The binder covers a largely hydrophobic sheet surface, with its adjoining loops and N-terminal segment, on a PAS domain-containing protein from Alphaproteobacteria. All structures and effects on binding described here come from computation, not experiment.

Target sequence: MDLPLPLIPHLVVIDVVGSPMDFRCRFWGTWHVQFHGYDQTNKLVSELDPPPYSELLSQQYKHTIKMREPQLFVQRIPVKRDLWAITELSRFPLSNDGETVTNILSVELPFGDTSEVHEYFSGPD

Starting minibinder, 66 residues: RRRLRAVAVLESEDDDDDDDDREALLVLERLLGTVIYIGVRYRNGRLEIYVWDPRTGRFVLVFASR

This is the structural model for those sequences.
Amino acid sequence: MDLPLPLIPHLVVIDVVGSPMDFRCRFWGTWHVQFHGYDQTNKLVSELDPPPYSELLSQQYKHTIKMREPQLFVQRIPVKRDLWAITELSRFPLSNDGETVTNILSVELPFGDTSEVHEYFSGPD
Amino acid sequence: RRRLRAVAVLESEDDDDDDDDREALLVLERLLGTVIYIGVRYRNGRLEIYVWDPRTGRFVLVFASR
């Protein structure tokens, strides 16, 4: 029982950049790499594939900026063959001056223990 | 029911006169009741993220922007 969940792999840090507003991935935790298939570090959210995923992320980030307070999303994520996981996704708006949101920290954790989710994903159909 | 909680502690605690930083403690209560503590610090405009390590009783730096 080391850390209560190895949190580092589940973190994403983005910069709010650009005009029009876009988001640059500064840290893309390894759990997300495994889950989404590729390391998105230094990529813009507007350039992610597929376009509906890119748009979903952008809207969640923009919503978090609009609200200026932590946002919780509970989402159903497809896994394989009509199986899916439920994840807890928390987005924290961060500001270096207390006025403008400059970063968003996201934590995405599967419902339940990580080992339960891994067994569910890895088990036979 | 579950809720997201953020407890912010904003201050310039740095003894260095030229450095200005802001700190916050983020408290995330998971749906199953587990609580996660994440420290956030802006130091001279650079973002630092810390995770609480209960084994050592310390925050561990896990990300720093450049």

Initially, nonpolar side chains from the binder's strands rest on target L7, F92, L94, L105 and V107. Binder R30 pairs with target E88, and binder Y42 lies against target L94, S95 and N96. Every mutation below is in the binder.

## Variant 1: V7Y, L32S

V7, in the first strand, has no lasting target contact, while loop residue L32 rests on target F111. With both mutated, computed binding goes up, making this the best design so far. Y7 grazes target P70 and F92, S32 has no steady partner, and binder V51 gains contact with target P4. These modest changes do not clearly explain the gain.

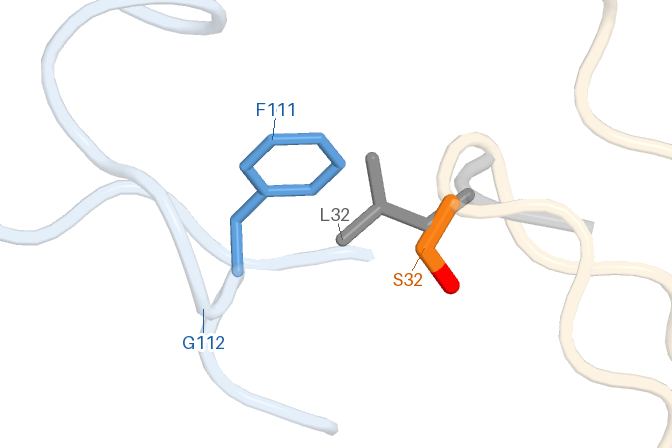
L32S beside target F111 and G112, with the old side chain gray, the new one orange and target residues blue. The close-ups each come from a single predicted structure, whose polar contacts are dashed; the description keeps to bonds found in a majority of the models.

## Variant 2: R5A, R55E

Two arginines are replaced: R5, which brushes target L72, and loop residue R55, which has no steady partner. Computed binding goes down sharply, and the binder cannot be placed reliably. The contacts offer little explanation, although the shift toward negative charge may matter.

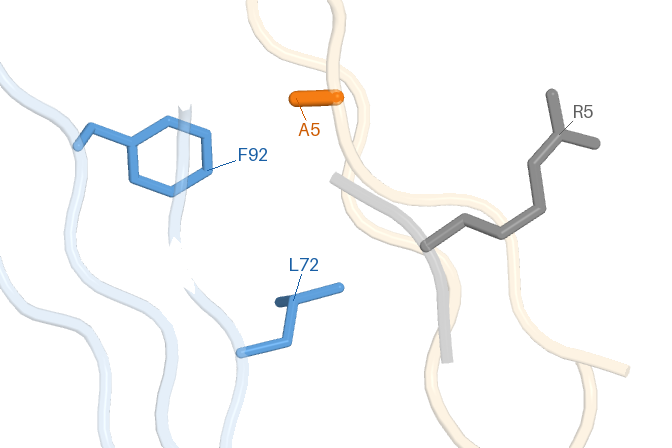
R5A near target L72 and F92, overlaid on the earlier design's pose.

## Variant 3: R30K, I38V

In the second strand, R30 forms a salt bridge with target E88, lies against L109 and hydrogen-bonds to the P110 backbone. I38, in the third, contacts target L7 and L105. These conservative mutations send computed binding far down, leaving no dependable model of the complex. Lysine may fail to reproduce arginine's branched hydrogen bonding, or the smaller valine may loosen the packing.

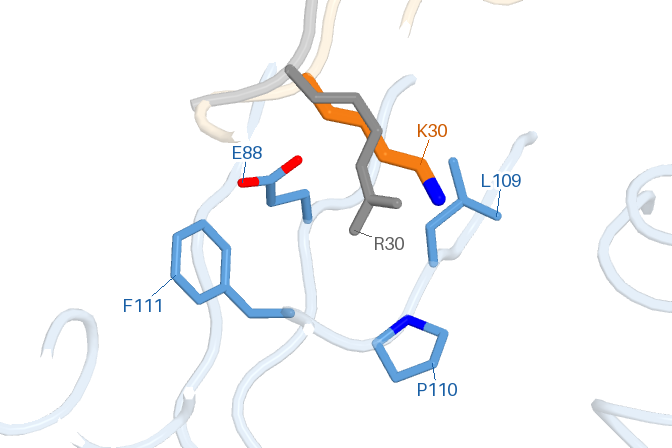
R30K on the earlier design's pose, with target E88, L109, P110 and F111.

## Variant 4: L4F, Y7Q, R30D, I49F

Before mutation, L4 contacts target L72 and E88, Y7 grazes target P70 and F92, R30 pairs with target E88, and I49 covers target V13 and L105. Computed binding goes down steeply, and the binder's position becomes uncertain. Repulsion between D30 and target E88 is plausible, but cannot be separated from the other mutations.

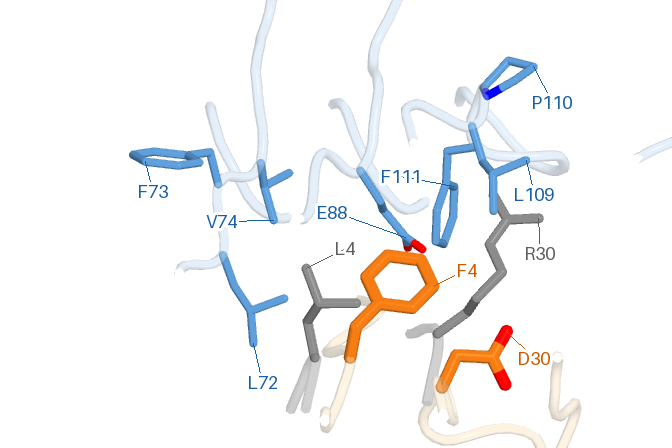
L4F and R30D on the earlier design's pose, near target L72, E88 and L109.

## Variant 5: R22K, Y42N, I49W, V62T

R22 meets target N96 and D97, while Y42 lies along target L94 to N96 and hydrogen-bonds to T102 and N103. I49 contacts target V13 and L105, and V62 touches target I8. Here computed binding goes down by a wide margin, with no reliable placement. N42 and T62 offer less nonpolar surface, and W49 may be too bulky for its site.

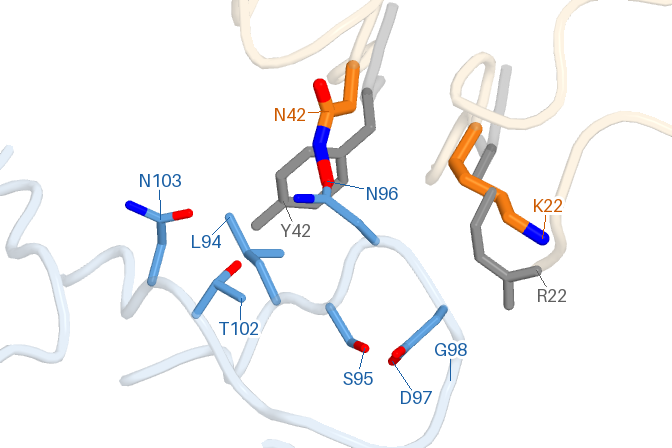
Y42N and R22K with target L94 to G98, T102 and N103.

## Variant 6: L4S, D20N, L28I, Y42F

L4 contacts target L72 and E88, D20 has no steady partner, and L28 sits on target V107. Y42 lays its ring along target L94 to N96, with hydrogen bonds to T102 and N103. Computed binding goes up, and all four mutations are carried forward with those of variant 1.

S4 now hydrogen-bonds to target E88, which loses its packing with binder R30 and its contacts with binder L31. I28 spans target S90, F92 and V107, and F42 retains the ring contacts without the hydrogen bonds. Broader coverage of the sheet and the new serine bond may outweigh the losses, though neither is tested alone.

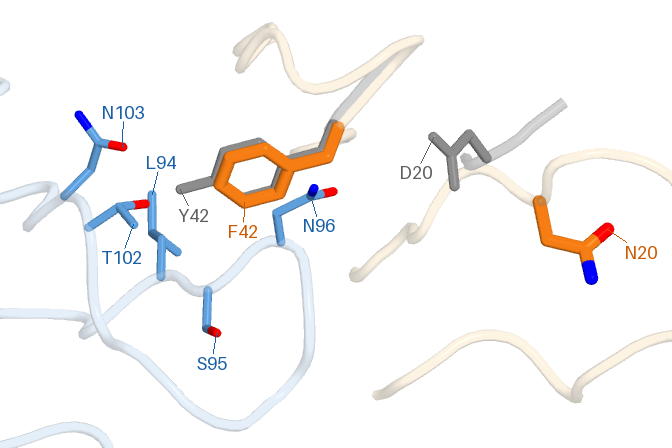
Y42F and D20N, shown with target L94, S95, N96, T102 and N103.

## Variant 7: L26P, R55Y

L26, in the second strand, rests on target F92, and R55 only skims target L3. Relative to variant 6, computed binding goes down markedly, and no trustworthy complex emerges. Proline lacks the backbone NH used in strand pairing, so it may distort the binder's sheet; R55Y could also contribute.

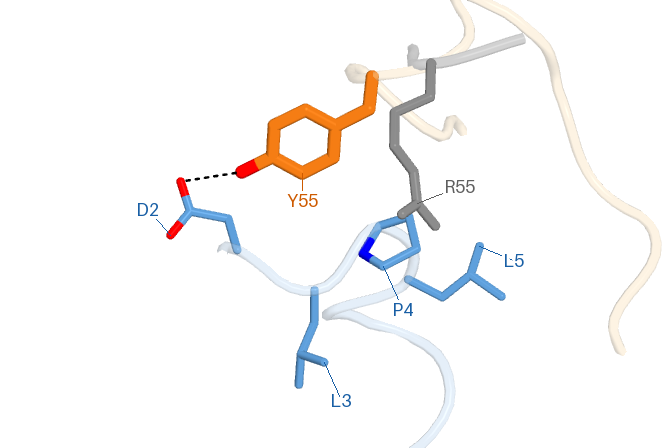
R55Y beside target D2, L3, P4 and L5.

## Variant 8: F42N, F63L

Two aromatic residues change: F42, which lies along target L94 to N96, and fifth-strand F63, which contacts target V13, R26 and F27. The pair takes computed binding far down, and the binding geometry is unresolved. Losing either broad ring could be responsible. Variant 5 also carries N42, but neither variant isolates it.

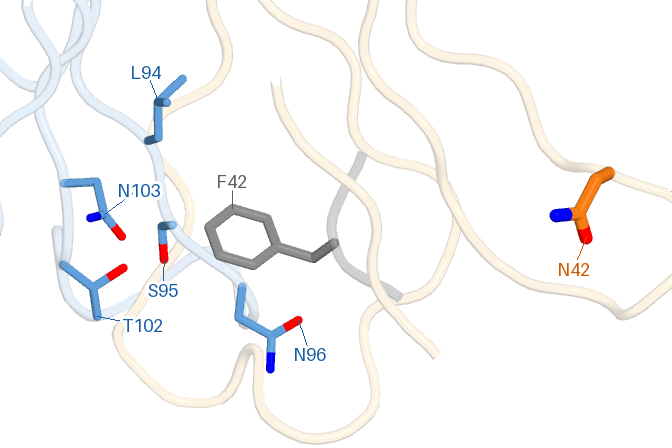
F42N on the earlier design's pose, near target L94, S95 and N96.

## Variant 9: Y7V, F42Y

Both mutations restore starting residues, replacing Y7, in light contact with target P70 and F92, and F42, against target L94 to N96. Computed binding goes down greatly, with no convincing pose. Because V7 and Y42 coexist in the starting interface, their effect probably depends on the other mutations now present.

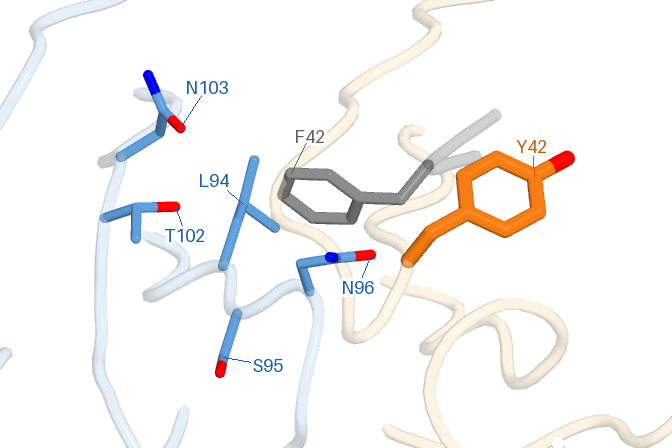
F42Y overlaid on the earlier design's pose, with target L94 to N96, T102 and N103.

## Variant 10: F42Y, W52Y

F42, on target L94 to N96, again becomes tyrosine, this time along with fourth-strand W52, which brushes target L5. Once more computed binding goes far down, and the binder's placement is uncertain. The shared mutation suggests that a hydroxyl at position 42 is unfavorable in this background, although variant 1 accommodates it and each reversion comes with a second change.

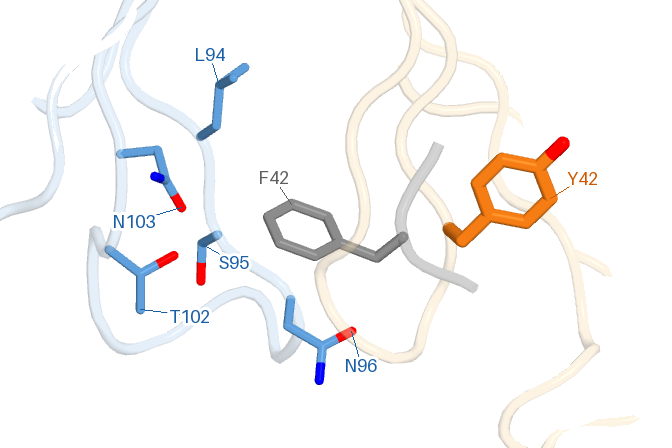
F42Y near target L94, N96 and N103, on the earlier design's pose.

## Variant 11: R3W, A8L, V27I, L47Y

Three of these residues make only glancing contact: R3 with target L72 and V74, A8 with target P70, and V27 with target F92. L47 sits against target L94 and N103. Computed binding is essentially unchanged, so variant 6 remains the best design so far.

W3 settles on target L72, V74 and F111, and L8 on target P70, while I27 still just grazes target F92. Y47 contacts target V13 and N103 and hydrogen-bonds to D15. Losses may offset these gains, since binder F63 leaves target V13 and binder D53 leaves target L5.

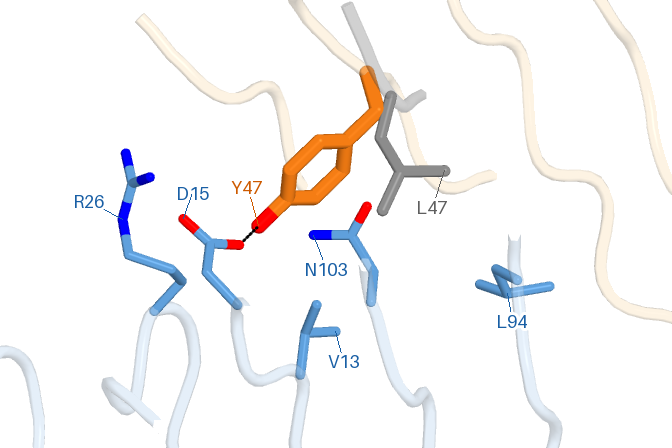
L47Y among target V13, D15, R26, L94 and N103.

## Variant 12: Y7F, L26I, R30Q, I49Y

Y7 skims target P70 and F92, L26 rests on that same F92, and I49 covers target V13 and L105. R30 forms its salt bridge with target E88 and contacts L109 and F111. Together the mutations drive computed binding sharply down, and new contacts cannot be assigned. Neutral glutamine cannot keep the salt bridge, and an aromatic residue at position 49 may cause crowding, as it might in variants 4 and 5.

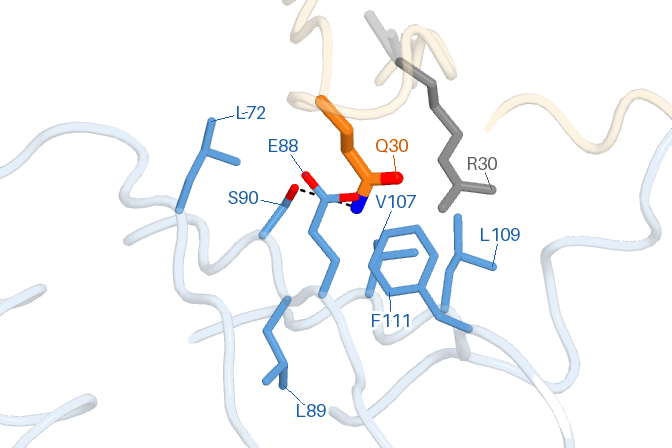
R30Q with target E88, S90, L109 and F111.

## Variant 13: V27I, V35I, G39L, I49V

V27 lightly touches target F92, third-strand V35 and G39 have no steady partners, and I49 contacts target V13 and L105. Computed binding stays about level, and the mutations are not kept. V49 retains target L105 but loses V13, binder V62 gains target F27, and contacts at the other mutated positions are unchanged. A smaller aliphatic residue thus appears acceptable at position 49.

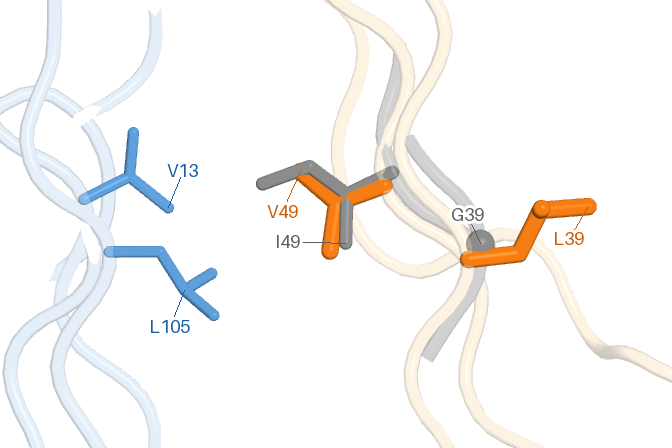
I49V and G39L, shown with target V13 and L105.

## Variant 14: R22H, R30M

R22 hydrogen-bonds to the backbone of target S95 and contacts N96 and D97, while R30 pairs with target E88 and touches L109 and F111. Without these arginines, computed binding goes down substantially. H22 merely brushes target N96, and M30 keeps only target L109. Binder I49 and D53 also lose target V13 and L5, respectively. The missing polar bonds are a likely cause, as methionine offers a long side chain but no charge.

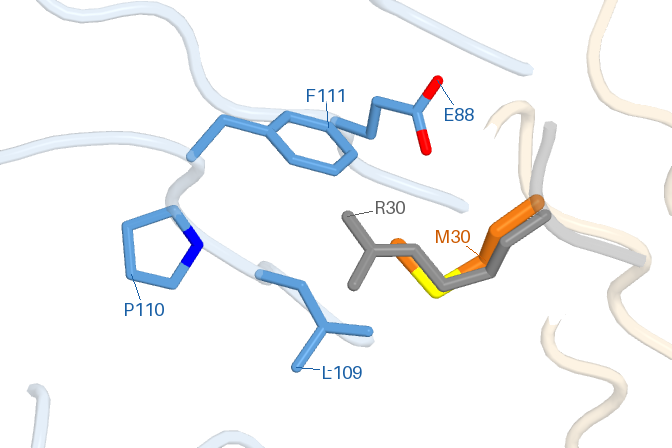
R30M beside target E88, L109, P110 and F111.

## Variant 15: E11L, A24S

Neither E11, in the binder's first strand, nor A24, in its second, contacts the target consistently. Computed binding goes up, and this variant becomes the best design so far. The new residues also lack steady contacts, but binder R30 gains a hydrogen bond to the backbone of target G112. The benefit may be indirect, perhaps through strand geometry or reduced negative charge.

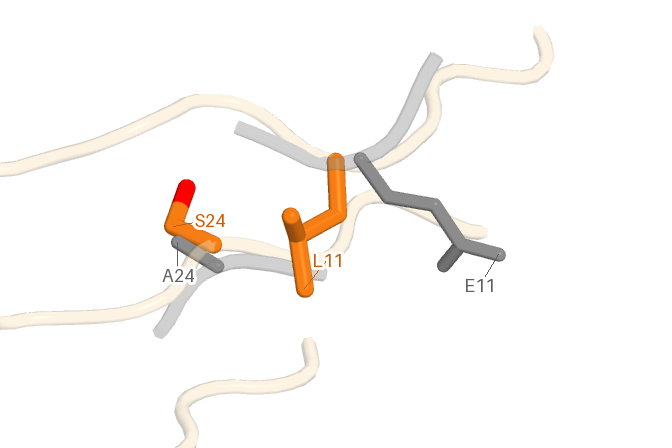
E11L and A24S, with no target residue close enough to draw.

## Variant 16: L26E, R30Y

L26 lies on target F92. R30 pairs with target E88, contacts L109 and hydrogen-bonds to the backbone at P110 and G112. Computed binding goes down heavily, and the complex cannot be modelled with confidence. E26 would put a charge against a hydrophobic surface and Y30 cannot form the salt bridge, so either could explain the loss.

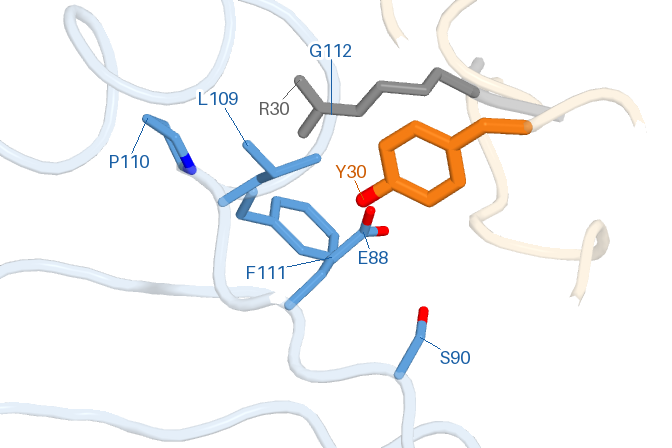
R30Y on the earlier design's pose, near target E88, L109, P110 and G112.

## Overall design and target preferences

Variant 15 is the best design overall, carrying L4S, V7Y, E11L, D20N, A24S, L28I, L32S and Y42F. Its computed binding is far above that of the starting design, and its interface is predicted with confidence.

Final sequence: RRRSRAYAVLLSEDDDDDDNDRESLLVIERLSGTVIYIGVRFRNGRLEIYVWDPRTGRFVLVFASR

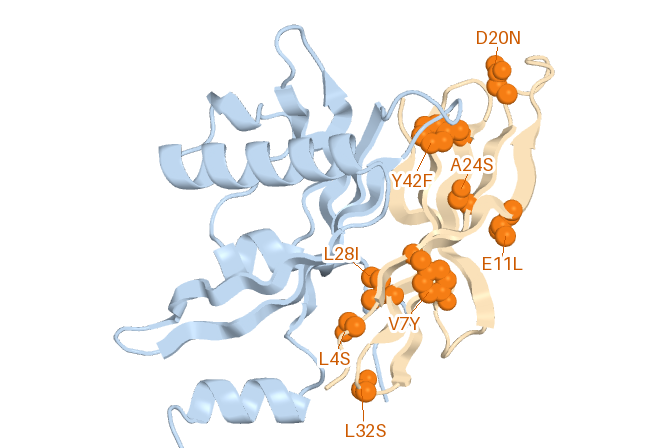
The final complex, with the target pale blue, the binder pale orange and side chains that differ from the start as orange spheres.

The predictions favor an aliphatic binder face against the target's hydrophobic surface. Binder L26 and I28 cover the patch at target F92 and V107, while binder I36, I38, V40, L47, I49 and V51 together cover target L7, V13, L94 and L105. Aromatic rings extend this face, with binder F42 along target L94 to N96 and binder F63 on target V13, R26 and F27.

Among polar contacts, the predictions favor arginine at binder position 30, which reaches both target E88 and the backbone at P110 and G112. Every variant replacing it has much lower computed binding, though each carries other mutations. Binder S4 and R22 add hydrogen bonds to target E88 and the S95 backbone, respectively.

With the same caveat about combined mutations, the predictions argue against proline or an acid at binder position 26, aromatic residues at 49, and asparagine at 42, where tyrosine also fares poorly in the later background. Extra hydrophobic bulk at the periphery brings no clear computed gain.